# Fitting a minibinder to a nonpolar site on galactoside O-acetyltransferase

A surface made mostly of aromatic rings, leucines and prolines offers few hydrogen bonds to orient a partner, so a binder has to recognise it largely by shape. That was the problem at this site on galactoside O-acetyltransferase from Listeria, formed by two helical stretches and the loop between them.

Target sequence: MFAKFTFSILNRLPMPNRLAPGRFLRHWKNQLAKTLFGSCAANSNLRPNLKLRHTKNIHIGKRSSIGDAARIIATAPVYIGDDVLMAPEVVILTDNHCVNGKTKILDSGTERKPVHIGNDVWIGTRVIILAGAEIPDGCVVAAGAVVPAKKYPPYSVIGGVPAKVIKQER

The starting minibinder had 73 residues, arranged as two helices joined by a loop.

Starting sequence: GEKERRAKIKDALKFVRKFRSDTAKMIGKMEEANRTGKPLDGDPPTPQSMIRYLKRLYKQLTKIEKALEKALA

Co-folded model of the target and the binder:
Amino acid sequence: MFAKFTFSILNRLPMPNRLAPGRFLRHWKNQLAKTLFGSCAANSNLRPNLKLRHTKNIHIGKRSSIGDAARIIATAPVYIGDDVLMAPEVVILTDNHCVNGKTKILDSGTERKPVHIGNDVWIGTRVIILAGAEIPDGCVVAAGAVVPAKKYPPYSVIGGVPAKVIKQER
Amino acid sequence: GEKERRAKIKDALKFVRKFRSDTAKMIGKMEEANRTGKPLDGDPPTPQSMIRYLKRLYKQLTKIEKALEKALA
């Protein structure tokens, strides 16, 4: 498809912030993503060197970013709200291999769970977001955290491996 | 139907034409900055590889534009 090919060309180019080449790339990657993603709202910032699978399952809100070199494997839906700041090298996964006693893992199948990221969220560099994770509105996710399918309060700071509440109110 | 098909092609053509035009303008700005030594707002001179990449994109957009125009003929 035209959009996939042209996006792949732009995806390899550096995007200096606030400069004309960066604004050009941000605009046209956003326009192409409107056809590639399940939904892509206005003014999203799709940074360079993204590794995206199953892009029709990716939904990104207004003014949100997918950080440099992020990897998103959207075998189930990934929902990213409005005003999300995503630092570089974030990984989002939506599937797990099942583990069933001594049955070979390869023979135990997979399960898929969507990922939900709310509005006004800051996701630090090299955060890993696991299948079924829910990051509510206003959260700050500390760099290097691994976020499992666990409940977190809105507007909290979470971090660590596995991620837990570091600060109840950001 | 044919009316819906033609409308989709016209929309794609408008999109491609704008993209192609913007790409040409960006290439021109980068080449002018490199020629004069005046950087694009704080970056070092644009690498020739980036310019070559955008020129490749421009060629592809030109081919696509022509194909869409032919589809409307």

Every effect on binding described here, like every structure, was predicted by computation rather than measured. A script chose the binder mutations in each round and applied them to the parent, the best design up to that point.

## Round 1: Met26Leu/Leu40Phe/Met50Arg/Gln60Glu

In the binder, Met26 of helix 1 lay against target Ala20, Pro21 and Phe24, and Leu40 of the loop met target Pro21. On helix 2, Met50 grazed target Leu13, Pro14, Pro21 and Leu25, while Gln60 rested on target Phe5.

Per the model, the four mutations probably impaired recognition of the target severely, and the starting design remained the parent. No reliable bound arrangement emerged. New charges beside nonpolar residues may have contributed, but no single mutation could be blamed.

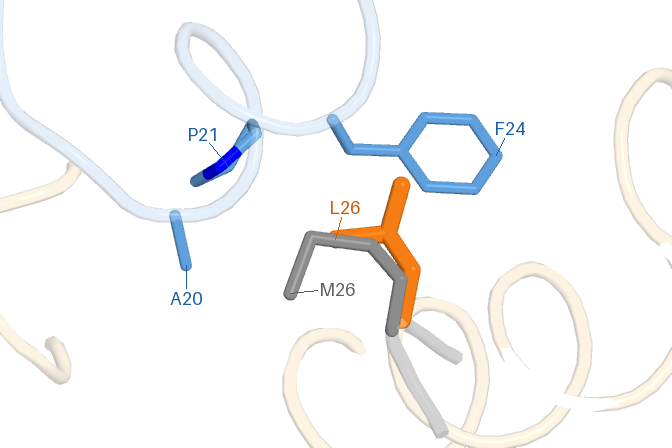
Met26Leu is shown with the old side chain in gray, the new one in orange, and target Ala20, Pro21 and Phe24 in blue. Throughout, dashed lines are the polar contacts of just the one model drawn; the discussion ignores those that don't recur across predictions.

## Round 2: Leu40Val

Binder Leu40, the loop residue touching target Pro21, was shortened to valine. Predicted binding improved, and the variant became the parent.

Val40 itself made no lasting contact with the target. Nearby, however, binder Asp43 settled against target Ala20 and hydrogen-bonded to its backbone, and binder Pro44 met target Leu19. A smaller, still nonpolar side chain may have allowed the rest of the loop to seat better.

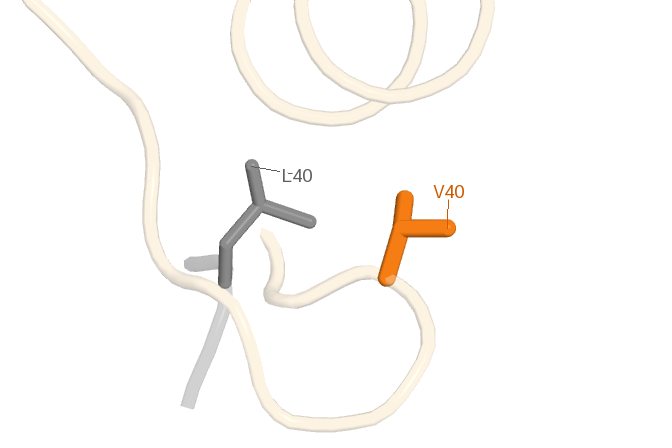
Leu40Val is shown with the old binder laid onto the new pose and no target residue near enough to draw.

## Round 3: Lys29Asn

Lys29, on binder helix 1, only brushed target Ala20. With asparagine there, the binder's predicted hold on the target loosened sharply, and the parent was kept.

The variant could not be placed on the target with confidence. So faint an original contact did not explain the loss, although asparagine's poor helix propensity may have mattered.

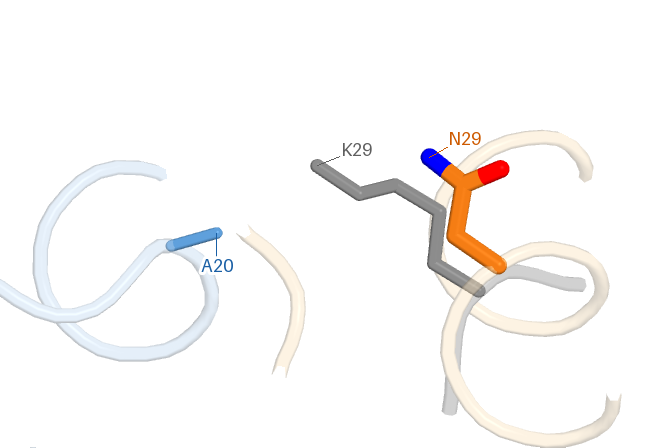
Lys29Asn is shown beside target Ala20.

## Round 4: Met50Trp

Met50, on binder helix 2, leaned on target Leu13 in the parent. Per the model, Met50Trp probably enhanced recognition of the target, and it was carried forward.

Trp50 lay against target Pro14, Pro16 and Pro21, and the binder shifted. Binder Ala12 reached target Phe2, binder Phe19 reached target Phe24, and binder Asp43 formed a salt bridge with target Arg23. In exchange, Phe19 left target Leu32, binder Met26 left target Pro21, and binder Asp22 lost its hydrogen bond to target Trp28. Proline rings pair well with aromatic faces, so covering them may have helped, though the benefit could also have come from the shift.

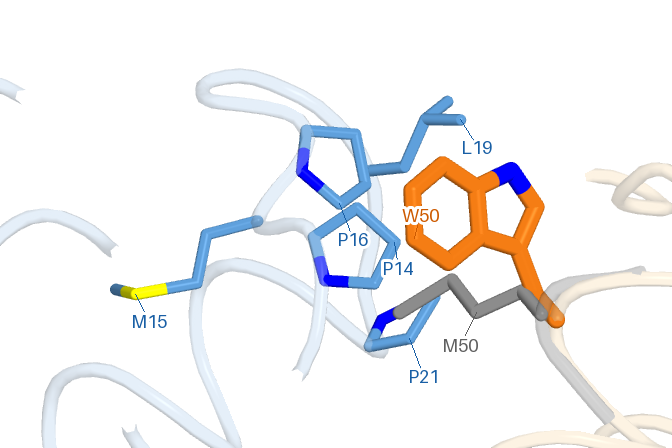
Met50Trp is shown among target Pro14, Met15, Pro16, Leu19 and Pro21, with the old binder laid onto the new pose.

## Round 5: Phe19Met/Trp50Glu/Leu57Phe/Ala71Leu

Phe19 of binder helix 1 sat among target Thr6, Leu10, Phe24 and Trp28. On helix 2, Trp50 covered the target's prolines, Leu57 touched target Leu10 and Leu13, and Ala71 had no regular partner. Computed binding suffered greatly under these mutations, and none was retained.

Met19 touched target Phe2, Thr6 and Trp28 but no longer Leu10 or Phe24. Glu50 kept only target Pro14, Phe57 met target Thr6, Ile9 and Leu10, and Leu71 stayed unengaged. Contacts elsewhere were both gained and lost. Removing aromatic rings from nonpolar surroundings was a plausible cause, but the mutations were not separated.

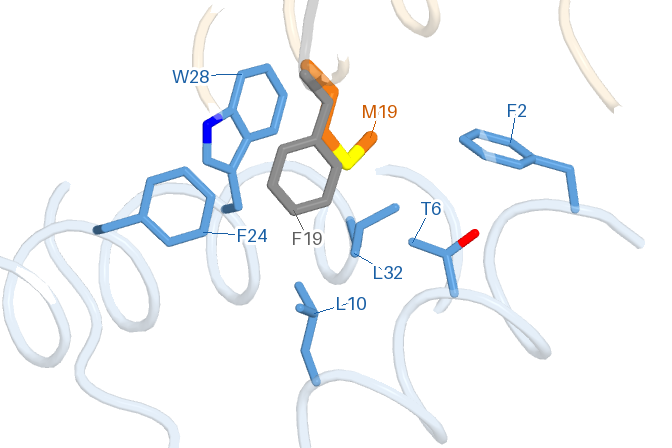
Phe19Met is shown with target Phe2, Thr6, Leu10, Phe24, Trp28 and Leu32.

## Round 6: Phe19Asp/Thr23Glu/Leu54Val/Leu61Phe

Binder Phe19 and Thr23 both bore on target Phe24. From helix 2, Leu54 touched target Phe24 and Leu25, and Leu61 skimmed target Thr6. With the four replaced, the modelled hold loosened drastically, so the parent stayed.

No dependable complex was predicted. Carboxylates at positions 19 and 23 would have had to shed water against a greasy surface, a likely penalty, though the other mutations may have shared the blame.

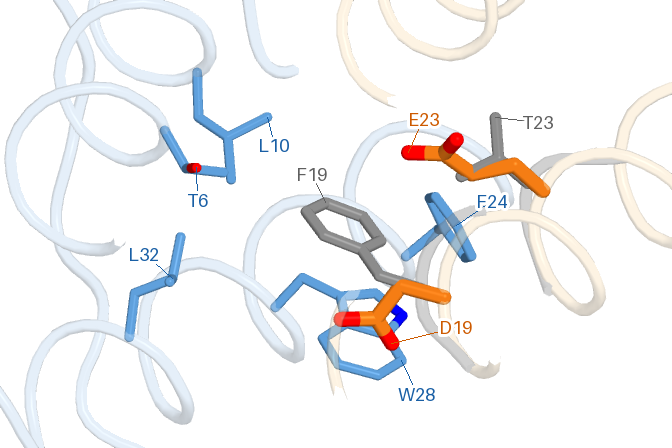
Phe19Asp/Thr23Glu is shown with target Thr6, Leu10, Phe24, Trp28 and Leu32, the variant laid onto the earlier design's pose.

## Round 7: Met30Asp

Met30, on binder helix 1, rested on target Pro21. According to the model, Met30Asp probably did great harm to recognition, and it was dropped.

Asp30 only grazed that proline. Binder Leu54 picked up target Pro21, while binder Thr46 lost target Leu19. A short, charged side chain was presumably a poor cover for the proline ring, and aspartate may also have weakened the helix.

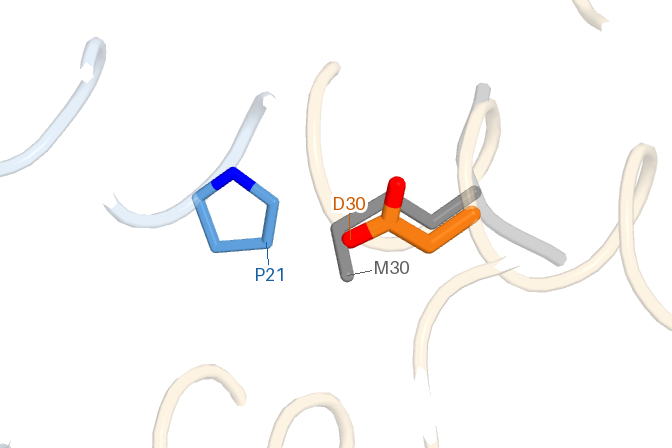
Met30Asp is shown next to target Pro21.

## Round 8: Leu54Ile

Binder Leu54, in contact with target Phe24 and Leu25, was exchanged for its isomer. Predicted binding was essentially unaffected, and the parent kept leucine.

Ile54 touched target Pro21 and Leu25, while binder Trp50 gained target Met15 and binder Leu68 gained target Phe2. The position seemed to tolerate different branching at the same size, and the added contacts brought no evident benefit.

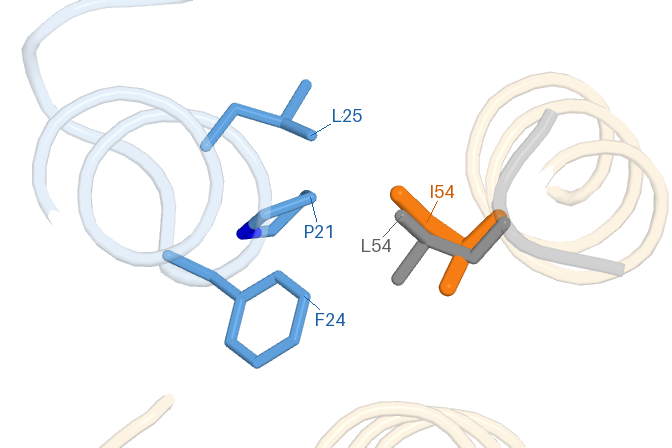
Leu54Ile is shown with target Pro21, Phe24 and Leu25.

## Round 9: Leu68Pro

Leu68, near the end of binder helix 2, made glancing contact with target Phe2. With Leu68Pro, the computed hold loosened, and the mutation was discarded.

Pro68 had no persistent partner, binder Ala12 lost target Phe2, and binder Leu57 lost target Leu13. Proline lacks the backbone NH that helices use for hydrogen bonding, so a local distortion may have spread to the interface.

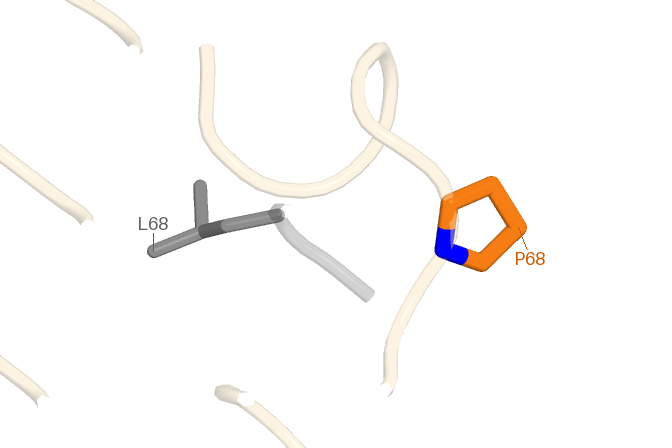
Leu68Pro is shown with the old binder laid onto the new pose and no target residue within drawing range.

## Round 10: Met26Phe

Binder Met26 lay against target Ala20 and Phe24. Per the model, Met26Phe probably left recognition about as it was, and the parent did not change.

Phe26 kept those partners and added target Pro21, while binder Thr46 lost target Leu19. There appeared to be room for a larger nonpolar group, but no advantage in having one.

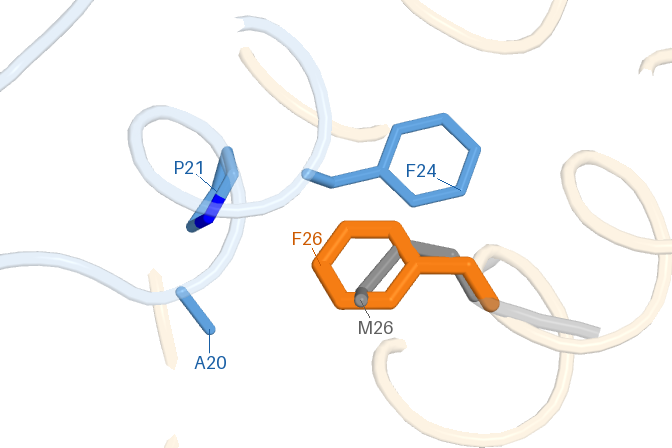
Met26Phe is shown with target Ala20, Pro21 and Phe24.

## Round 11: Met26Leu/Met30Val/Trp50Met/Tyr53Asn

On binder helix 1, Met26 touched target Ala20 and Phe24, and Met30 touched target Pro21. On helix 2, Trp50 covered target Pro14, Pro16 and Pro21, and Tyr53 lay on target Leu13 and Pro14. For this combination, predicted binding improved greatly, and the variant became the parent.

Leu26 met target Pro21 and Phe24, Val30 kept target Pro21, Met50 held target Pro16 and Pro21, and Asn53 kept target Leu13. In the binder loop, Asp41 gained a salt bridge to target Arg23, and Asp43 traded packing against target Ala20 for a hydrogen bond to its backbone and contact with target Leu19. Binder Thr46 and Leu54 lost target Leu19 and Phe24, respectively.

Less bulk around the target's prolines may have let the binder loop make better polar contacts, but the credit belonged to the set. Met26Leu had also been part of round 1, a reminder that a group's outcome says little about each member.

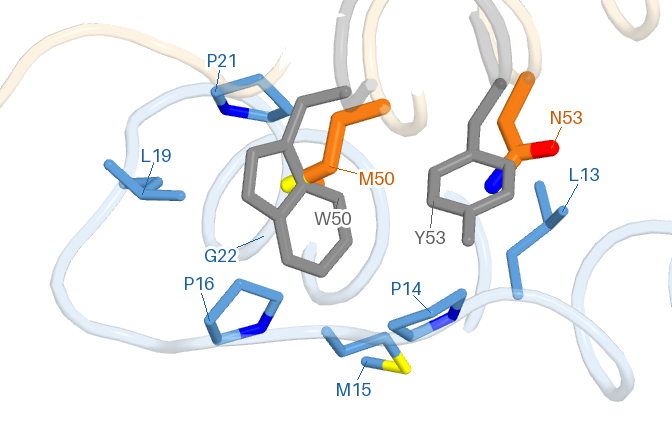
Trp50Met/Tyr53Asn is shown with target residues including Leu13, Pro14, Pro16 and Pro21.

## Round 12: Leu54Phe

In the new parent, binder Leu54 rested on target Pro21. With phenylalanine in its place, the predicted hold became much looser, and leucine was retained.

Phe54 reached target Pro21, Phe24 and Leu25, and the contacts of binder helix 1 rearranged. Gains included Asp22's hydrogen bond to target Trp28, but Ala12, Asp22 and Val30 lost target Phe2, Phe24 and Pro21, respectively. Since isoleucine had been tolerated, the ring was probably too bulky and displaced its neighbours, despite touching more of the target itself.

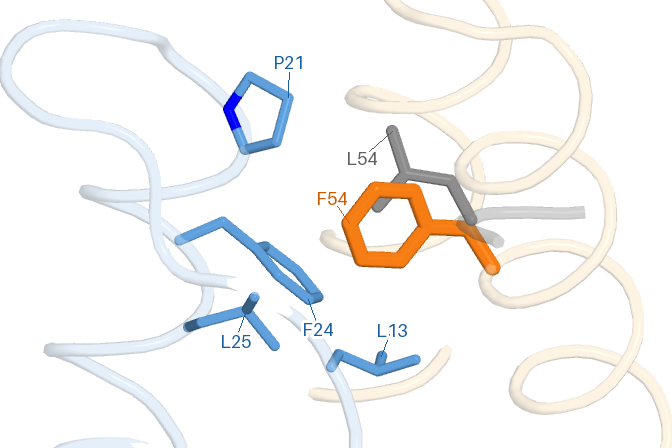
Leu54Phe is shown with target Leu13, Pro21, Phe24 and Leu25.

## Round 13: Val40Asp

Val40, in the binder loop, lightly brushed target Ala20. Per the model, Val40Asp probably impaired recognition, and the parent stood.

Asp40 found no stable partner, and binder Asp43 lost target Leu19. Small size alone was apparently not enough at position 40. Another negative charge near binder Asp41 and Asp43 may have unsettled the loop.

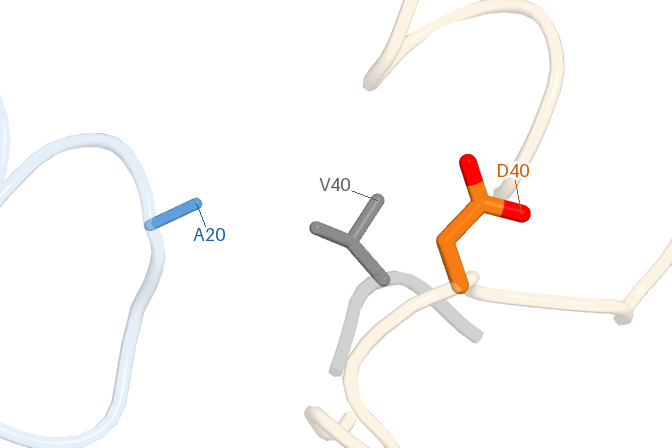
Val40Asp is shown near target Ala20.

## Round 14: Asn53Phe

Binder Asn53, which lay against target Leu13, became phenylalanine. Computed binding suffered badly, and asparagine stayed.

Phe53 still touched target Leu13, while binder Leu26 gained target Ala20 and binder Thr23 lost target Phe24. These modest changes did not account for so large an effect. Together with the removal of tyrosine in round 11, the result suggested that an aromatic ring suited this position poorly.

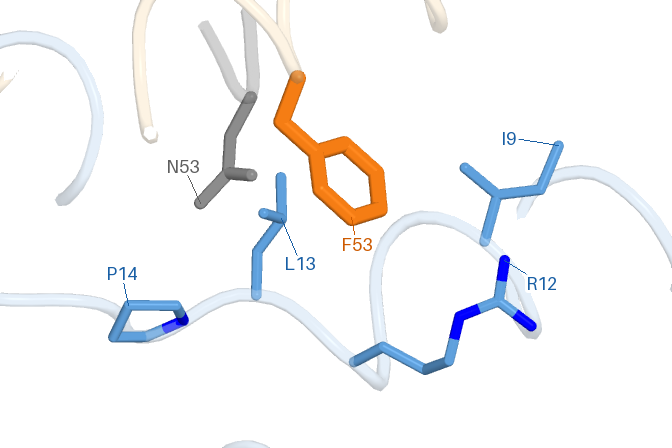
Asn53Phe is shown with target Ile9, Arg12, Leu13 and Pro14.

## Round 15: Asp22Tyr

Asp22, on binder helix 1, sat against target Phe24 and Trp28. With Asp22Tyr, the modelled hold loosened markedly, and the mutation was not kept.

The prediction gave no trustworthy placement from which to read contacts. Tyrosine might seem a natural partner for aromatic residues, but it may not have fitted the space occupied by aspartate.

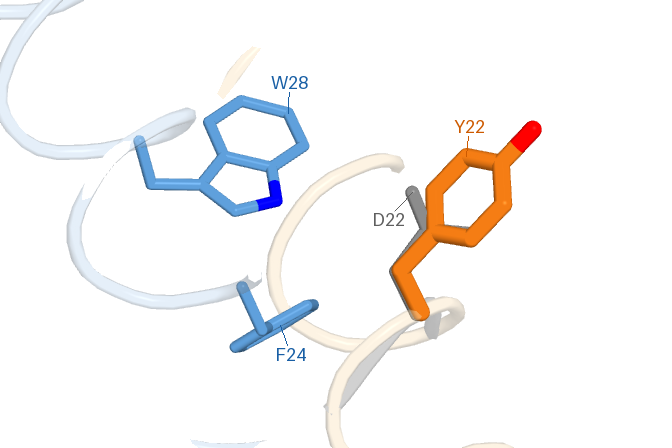
Asp22Tyr is shown with target Phe24 and Trp28, the variant laid onto the earlier design's pose.

## Round 16: Phe15Tyr

Phe15, on binder helix 1, nestled among target Phe2, Trp28, Gln31 and Leu32. By the model's account, Phe15Tyr probably impaired recognition, and the parent was unchanged.

Tyr15 kept target Phe2 and Trp28 but lost Gln31 and Leu32. The added hydroxyl may have been awkward to bury, pushing the ring away from the latter residues.

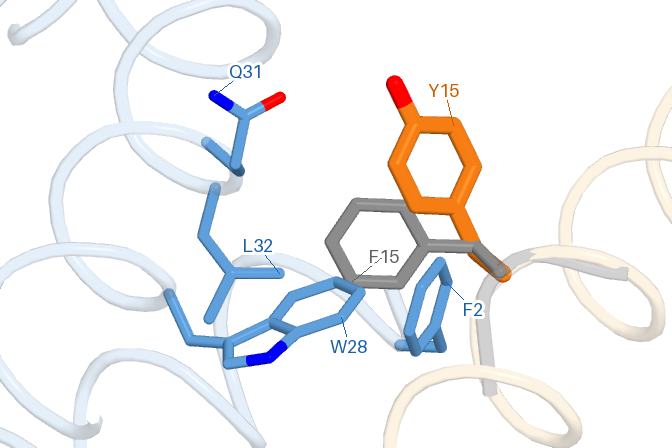
Phe15Tyr is shown with target Phe2, Trp28, Gln31 and Leu32.

## The final design

The best design was the one from round 11, predicted to bind far better than the start and with a confidently modelled interface. Its net mutations were Met26Leu/Met30Val/Leu40Val/Tyr53Asn, position 50 having returned to methionine.

Final sequence: GEKERRAKIKDALKFVRKFRSDTAKLIGKVEEANRTGKPVDGDPPTPQSMIRNLKRLYKQLTKIEKALEKALA

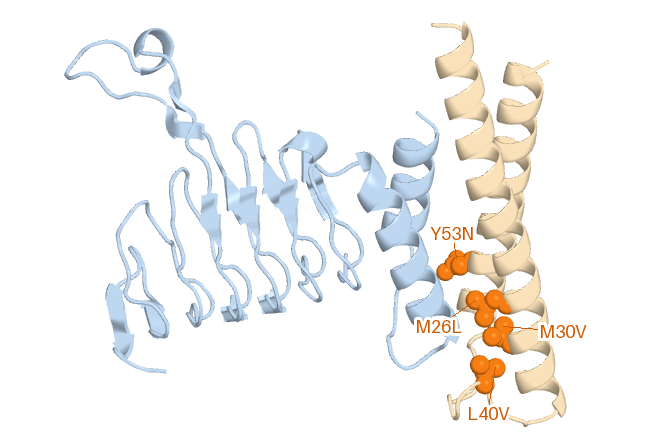
The final complex is shown with the target in pale blue, the binder in pale orange, and side chains that differ from the start as orange spheres.

## What the target wanted from a binder

The predictions favored phenylalanine at binder positions 15 and 19, set into the patch around target Phe2, Phe24 and Trp28 and flanked by the binder's compact Asp22 and Thr23. Binder Leu57, Gln60 and Ile64 covered the target's first helix, though none was varied alone.

Around target Pro21, the favored design used moderately sized nonpolar side chains at binder positions 26, 30, 50 and 54, with a small asparagine at 53 beside target Leu13. Rings were accommodated at 26 and 50 in earlier parents. In the binder loop, valine at 40 accompanied aspartates at 41 and 43, which paired with target Arg23, while Asp43 also hydrogen-bonded to the backbone of target Ala20.

The predictions argued against aromatic rings at binder positions 22, 53 and 54, aspartate at 30 or 40, a hydroxyl on the ring at 15, and poor helix formers such as asparagine at 29 or proline at 68. Even on this greasy surface, they favored a side chain that fitted over one that was simply larger and more hydrophobic.